# Mutating a helical minibinder against a J domain

The target is a J domain-containing protein from Chromadorea, a class of nematodes. Its binding site is a mostly helical surface where exposed hydrophobic side chains lie among lysines.

Target sequence: MNRTLGDMKRAEEIKEMDPVSIKIRDWVAGKERNIRALLGSLNDVLWEGAEKWQQPRMADLLTAAQVKKSYYKACLVVHPDKQVGEEHEKLARAIFTELNDAWNAFEQAGSQSL

Starting binder, 75 residues: QDEIDEAIDAFEDAMSAFIDEVVDAEEAAAGSGSGSSDSAANTDAFLKRMLEYFMALYRRRIRLLLLLRRLRRLR

Computed backbone of the complex, before any changes:
Amino acid sequence: MNRTLGDMKRAEEIKEMDPVSIKIRDWVAGKERNIRALLGSLNDVLWEGAEKWQQPRMADLLTAAQVKKSYYKACLVVHPDKQVGEEHEKLARAIFTELNDAWNAFEQAGSQSL
Amino acid sequence: QDEIDEAIDAFEDAMSAFIDEVVDAEEAAAGSGSGSSDSAANTDAFLKRMLEYFMALYRRRIRLLLLLRRLRRLR
Repeated sequence: MNRTLGDMKRAEEIKEMDPVSIKIRDWVAGKERNIRALLGSLNDVLWEGAEKWQQPRMADLLTAAQVKKSYYKACLVVHPDKQVGEEHEKLARAIFTELNDAWNAFEQAGSQSL
Repeated sequence: QDEIDEAIDAFEDAMSAFIDEVVDAEEAAAGSGSGSSDSAANTDAFLKRMLEYFMALYRRRIRLLLLLRRLRRLR
């Protein structure tokens, strides 16, 4: 009786699971490369103590300028260099990476306003 | 005493306000009919450099705080 490949991956994730990877996967699901969706849900993955971030509503992310402002402000809050030697360094790096990837996609699509 | 922490927090708030000003200026230039792709790329590069500069200051803050803790323990 052989386990499926998916069962093996699931079991490995449980045993040696990187909690950051799980948290990021859940946050990004359905929002892949969508900077507006990621910025508008950043509270879902932020750590305690990063509550200086004021999560924008979709009405606050209509124009390309609004998205750019929110992106750089998010970078300021979650920058991994602020977390060096802290419990949340790995999470901050992962959040920063996902935001940067989505921002690059936004720029490549022409930084469109809604 | 957390005067250094307060100064860094004030600088972070200033950086947040500065991001608003730079992006608003970029948008205003585009609306006046002088919006070029070079202007947008320059703004992004500038903001990235300012963010890196702020992070370098932040890292020095951590080193200073650790030094101050050691000096206090010498009593």

The starting binder lays two helices across the site. Met15 and Ile19 of helix 1, with Leu47, Leu51, Phe54 and Met55 of helix 2, cover the patch around target Tyr72 and Leu76. Acidic binder residues pair with the surrounding lysines.

All structures and effects on binding here are predictions and may be mistaken. Each trial mutates the baseline, meaning the best binder so far.

## Trial 1: Asp20→Trp/Val23→Ala/Asp24→Trp/Met55→Tyr

These mutations are predicted to destabilize the complex greatly. In the baseline, Asp20 and Asp24 form salt bridges with target Lys73 and Lys69, which tryptophan cannot reproduce. Alanine offers less packing surface than Val23, and tyrosine puts a rigid ring where flexible Met55 meets target Leu76 and His79. The variant cannot be placed reliably, so these explanations are inferences.

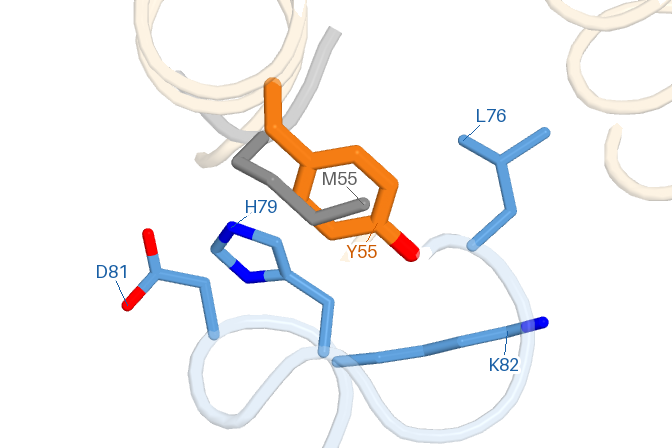
Met55→Tyr near target Leu76, His79, Asp81 and Lys82, with the old side chain gray, the new one orange and target residues blue. Here and below, any dashes link polar atoms that lie close in one sampled model; the text follows the consensus of the predictions, so the two can differ.

## Trial 2: Asp9→Met/Ser16→Gln/Glu27→Arg/Ala40→Val

Strong destabilization is predicted, with no dependable binding geometry. All four original residues only graze the target, so lost contacts do not explain the result. Glutamine may crowd target Lys73 and Leu76, and the added net positive charge may suit this basic surface poorly.

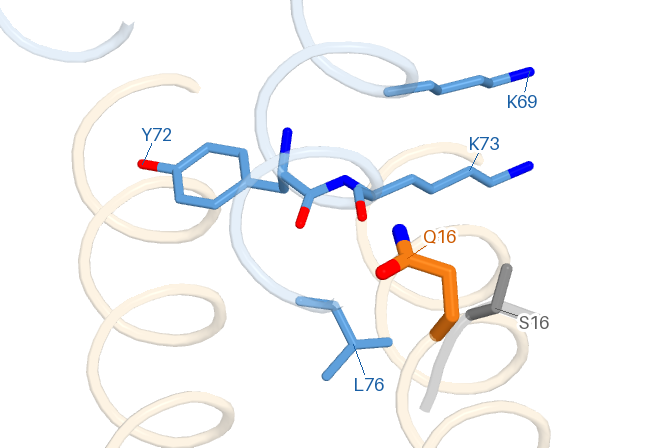
Ser16→Gln, overlaid on the baseline pose, near target Lys69, Tyr72, Lys73 and Leu76.

## Trial 3: Glu12→Val/Glu26→Leu/Met55→Leu

This set is predicted to destabilize the complex severely. Baseline Glu12 pairs with target Lys52 and Lys82, and Glu26 with target Lys68. Hydrophobic replacements cannot form those salt bridges, and leucine lacks the reach of Met55. No trustworthy structure emerges to show which change matters.

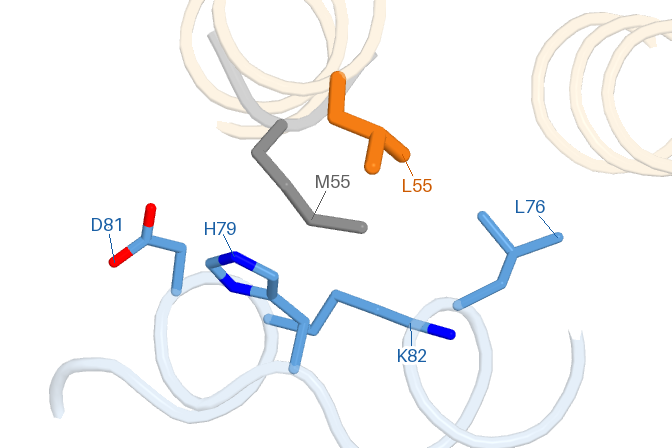
Met55→Leu, overlaid on the baseline pose, near target Leu76, His79, Asp81 and Lys82.

## Trial 4: Glu12→Asp/Val23→His/Lys48→Ile/Leu51→Phe

The prediction is a less stable complex, with the binder repositioned. The shorter Asp12 keeps target Lys82 but loses Lys52 and Leu76. Binder His23 trades target Lys68 for Gln66, Ile48 stays peripheral, and Phe51 lies against target Tyr72 instead of Leu76 and His79. Reduced coverage of that patch may outweigh a new hydrogen bond from binder Ser16 to target Lys73.

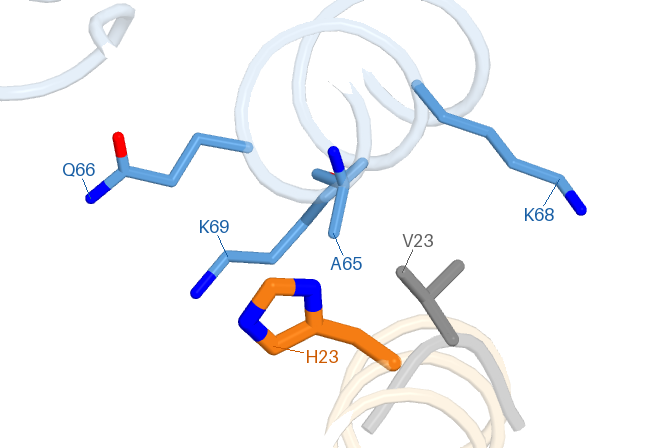
Val23→His beside target Ala65, Gln66, Lys68 and Lys69.

## Trial 5: Asp13→Asn/Val23→Phe/Met55→Leu/Arg59→Asn

Together these are predicted to destabilize the complex. Binder Phe23 adds contact with target Tyr72, but Leu55 retains only target His79. Binder Asn13 reduces a salt bridge with target Lys52 to a hydrogen bond, and Asn59 gives up the bridge to target Asp81. The added aromatic packing apparently cannot repay these losses.

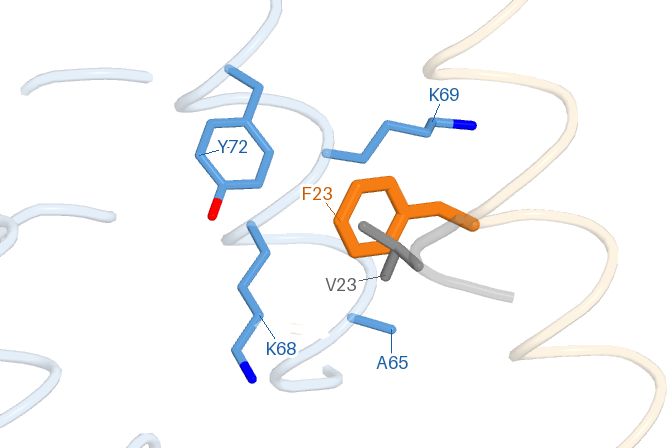
Val23→Phe beside target Ala65, Lys68, Lys69 and Tyr72.

## Trial 6: Asp44→Arg/Tyr58→Trp/Leu74→Ala

A large loss of stability is predicted, and the binder's placement becomes uncertain. Baseline Asp44 pairs with target Lys68 and hydrogen-bonds to Tyr72. Arginine could relieve repulsion from target Glu107, but would face a lysine. Tryptophan adds bulk where Tyr58 meets target Lys82, while binder Leu74 has no lasting contact to lose.

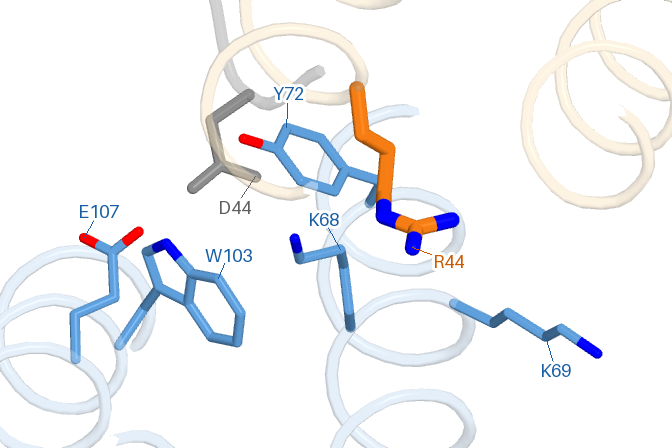
Asp44→Arg, overlaid on the baseline pose, near target Lys68, Tyr72 and Glu107.

## Trial 7: Leu47→Gln/Ile62→Val/Leu66→Ala

These mutations are predicted to stabilize the complex, and all three enter the baseline. Where Leu47 rested on target Tyr72, Gln47 hydrogen-bonds to target Lys68, a natural partner for its amide. Binder Val62 gains packing against target Lys82, and Ala66 sits lightly beside that residue.

The binder also shifts, losing the bridges from Glu12 to target Lys52 and from Asp44 to target Lys68, but moving Asp44 away from target Glu107. In the new baseline, binder Arg63 pairs with target Asp81, and Arg69 and Arg73 with target Glu86. Smaller side chains may let helix 2 settle along this region, though no single mutation can be credited.

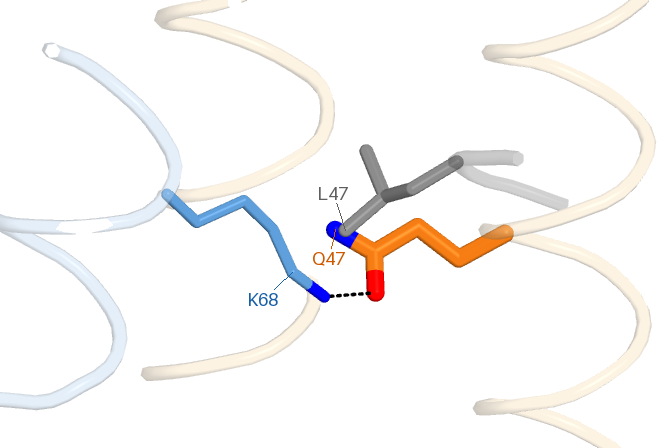
Leu47→Gln beside target Lys68, with the old binder overlaid on the new pose.

## Trial 8: Glu12→Lys/Ser16→Val/Ile19→Lys/Val62→Leu

Against the new baseline, sharp destabilization is predicted, without a reliable structure. Binder Ile19 covers target Tyr72, Lys73 and Leu76, so lysine there would probably bury a charge. Lys12 would turn attraction to target Lys82 into repulsion. The effects of Val16 and Leu62 cannot be separated from these.

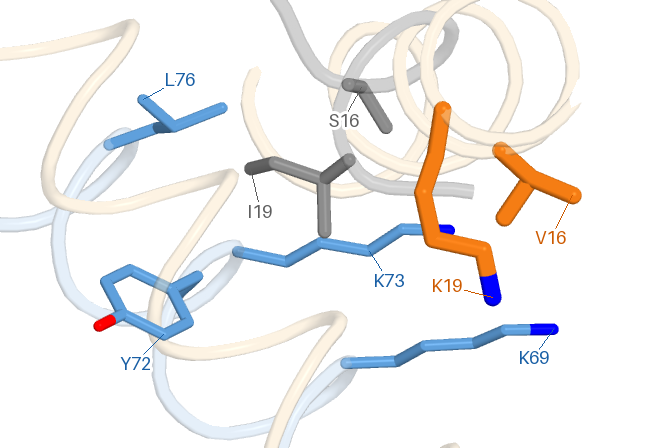
Ile19→Lys/Ser16→Val, overlaid on the baseline pose, near target Lys69, Tyr72, Lys73 and Leu76.

## Trial 9: Ser16→Trp/Tyr58→Gln/Arg59→Tyr/Arg69→Trp

The modelled complex is greatly destabilized, and the binder moves. Its Trp16 gains broad packing on target Lys52, Lys73, Leu76 and Val77. However, Gln58 loses tyrosine's packing and its hydrogen bond to the target Leu76 backbone, while Tyr59 and Trp69 lose the bridges to target Asp81 and Glu86. The gain on helix 1 seems too small to offset the losses on helix 2.

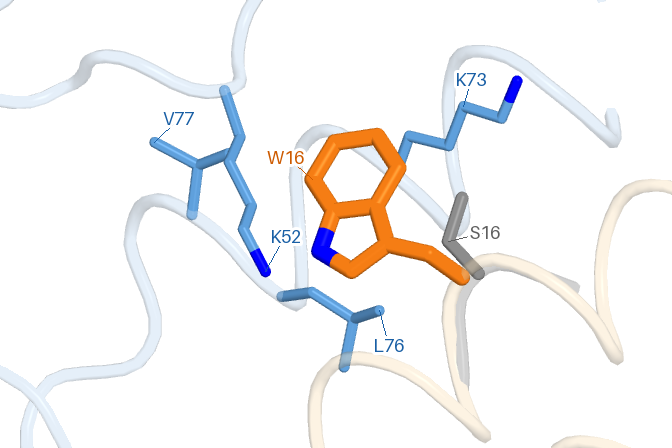
Ser16→Trp beside target Lys52, Lys73, Leu76 and Val77.

## Trial 10: Glu26→Thr/Tyr58→Trp/Arg69→Met

This combination is predicted to destabilize the complex strongly. Binder Trp58 still covers target Leu76 and His79 and adds Lys82, but lacks the backbone hydrogen bond. Met69 releases target Glu86 and the Lys82 backbone, and Thr26 releases target Lys68. Lost polar interactions are a plausible cause.

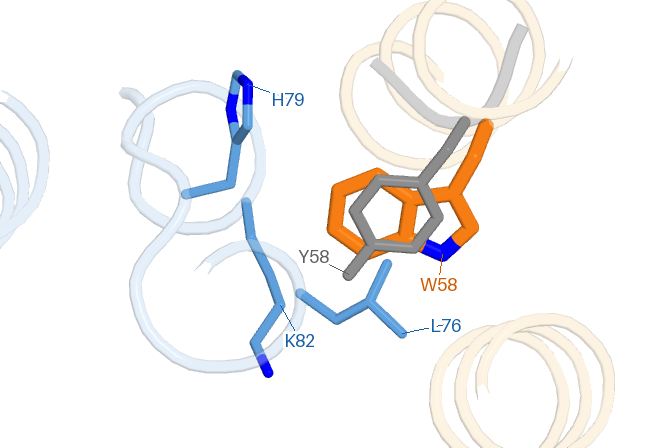
Tyr58→Trp beside target Leu76, His79 and Lys82.

## Trial 11: Asp13→Gln/Met55→Arg/Val62→Glu

Predicted stability falls steeply, and no convincing arrangement is found. Arginine brings charge to where Met55 covers target Tyr72 and Leu76, probably at a high cost in lost hydration. Glutamate replaces Val62's nonpolar contact with target Lys82, and Gln13 cannot keep the salt bridge to target Lys52.

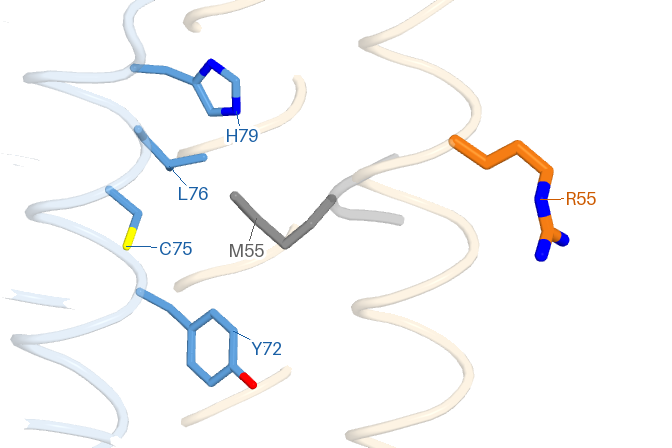
Met55→Arg, overlaid on the baseline pose, near target Tyr72, Cys75, Leu76 and His79.

## Trial 12: Glu12→Asp/Glu27→Ala/Arg63→Phe

These changes are predicted to destabilize the complex. Binder Asp12 holds target Lys82 but leaves Leu76, and position 27 remains marginal. Phe63 preserves packing on target Asp81 and Val84 without the salt bridge, suggesting that arginine's charge matters there.

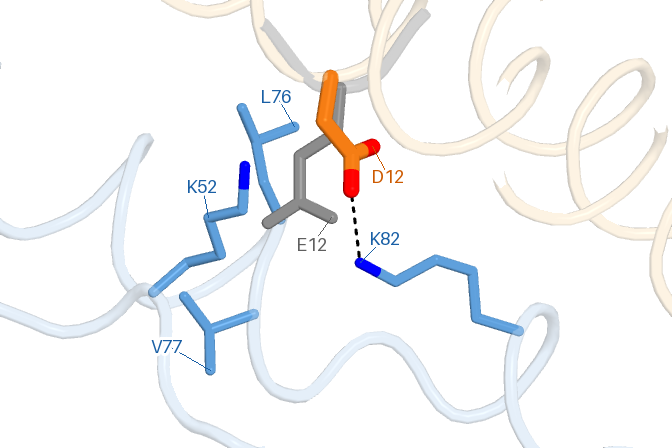
Glu12→Asp near target Lys52, Leu76, Val77 and Lys82.

## Trial 13: Asp24→Ala/Tyr58→Phe/Ala66→Pro

Severe destabilization is predicted, leaving the new contacts unknown. Ala24 cannot pair with target Lys69, and Phe58 lacks the hydroxyl for bonding to the target Leu76 backbone. Proline, which has no backbone amide hydrogen, may also distort helix 2.

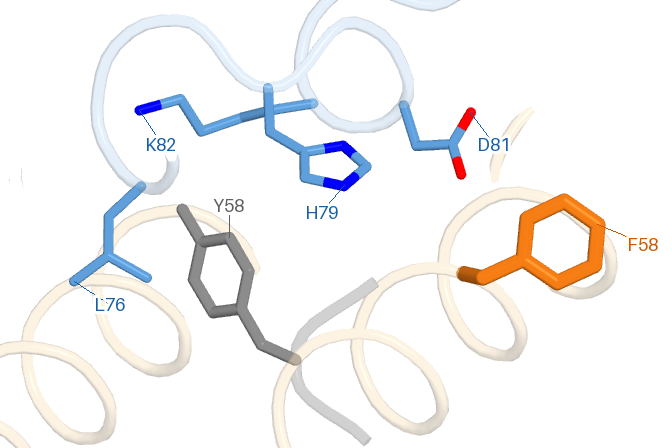
Tyr58→Phe, overlaid on the baseline pose, near target Leu76, His79, Asp81 and Lys82.

## Trial 14: Ser16→Pro/Gln47→His/Met55→Gln/Arg63→Tyr

The complex is predicted to be far less stable. Binder positions 47, 55 and 63 all disengage, giving up their contacts with target Lys68, the hydrophobic patch and Asp81, respectively. Pro16 may strain helix 1. The binder shifts to bring Phe46 and Met50 onto the patch, apparently a poor substitute.

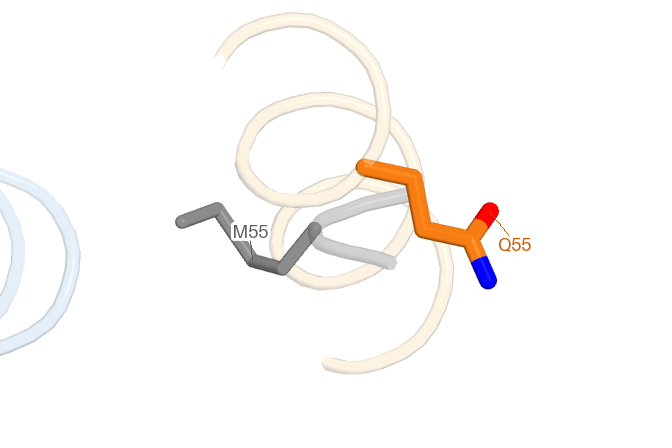
Met55→Gln, with the old binder overlaid on the new pose and no target residue near enough to draw.

## Trial 15: Arg63→Ile/Arg69→Gln/Arg73→Tyr

Replacing these arginines is predicted to destabilize the complex greatly, and the binder has no well-defined position. In the baseline they pair with target Asp81 and Glu86. Neutral replacements cannot, which suggests that the group anchors the end of helix 2.

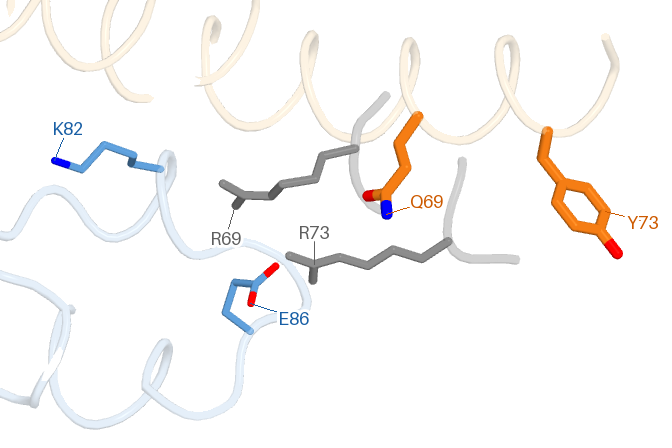
Arg69→Gln/Arg73→Tyr, overlaid on the baseline pose, near target Lys82 and Glu86.

## Trial 16: Glu12→Thr/Glu26→Asn/Asn42→Arg/Arg59→Ala

This set is predicted to stabilize the complex and is carried forward. Binder Thr12 keeps the packing on target Leu76, and position 42 stays off the interface. Positions 12, 26 and 59 surrender salt bridges to target Lys82, Lys68 and Asp81, so local contacts do not explain the gain. It may come from new packing elsewhere: binder Lys48, Val62 and Leu67 now meet target Glu107, Asp81 and Val84, respectively.

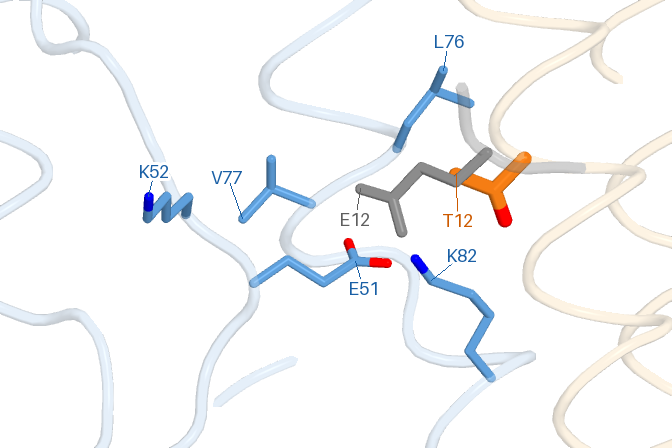
Glu12→Thr near target Glu51, Lys52, Leu76, Val77 and Lys82.

## The final design and what the target wants

The best design combines Leu47→Gln/Ile62→Val/Leu66→Ala with Glu12→Thr/Glu26→Asn/Asn42→Arg/Arg59→Ala. Its interface is confidently modelled, and its complex is predicted to be far more stable than the starting one.

Final sequence: QDEIDEAIDAFTDAMSAFIDEVVDANEAAAGSGSGSSDSAARTDAFQKRMLEYFMALYARRVRLLALLRRLRRLR

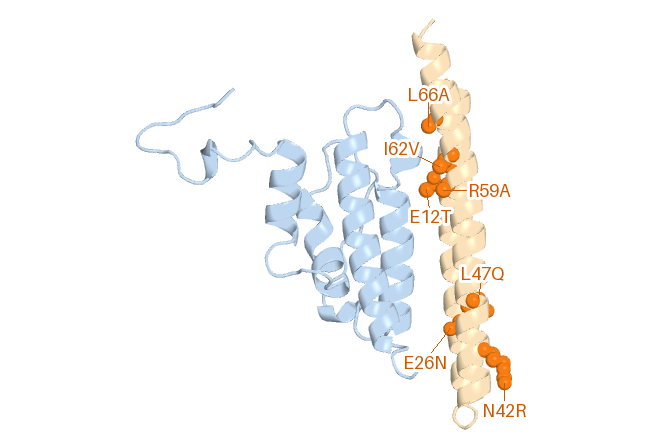
The final complex, with the target pale blue, the binder pale orange and side chains that differ from the start as orange spheres.

Because mutations always come in groups here, preferences at single positions are inferred. The predictions favor a hydrophobic center, with binder Met15, Ile19, Leu51 and Met55 covering target Tyr72 and Leu76. Beside it they favor compact Val23 against target Ala65, and Tyr58 against target Leu76 and His79.

Around this center they favor complementary charges: binder Asp20 and Asp24 for target Lys73 and Lys69, binder Lys48 for target Glu107, and binder Arg63, Arg69 and Arg73 for target Asp81 and Glu86. Not every salt bridge is needed, since the final binder has neutral residues at 12, 26 and 59.

The predictions disfavor combinations that put charge at binder positions 19 or 55, place proline within a helix, or replace the arginines at 63 and 69. Larger aromatic side chains can add contacts, but here they never make up for the accompanying losses in predicted stability.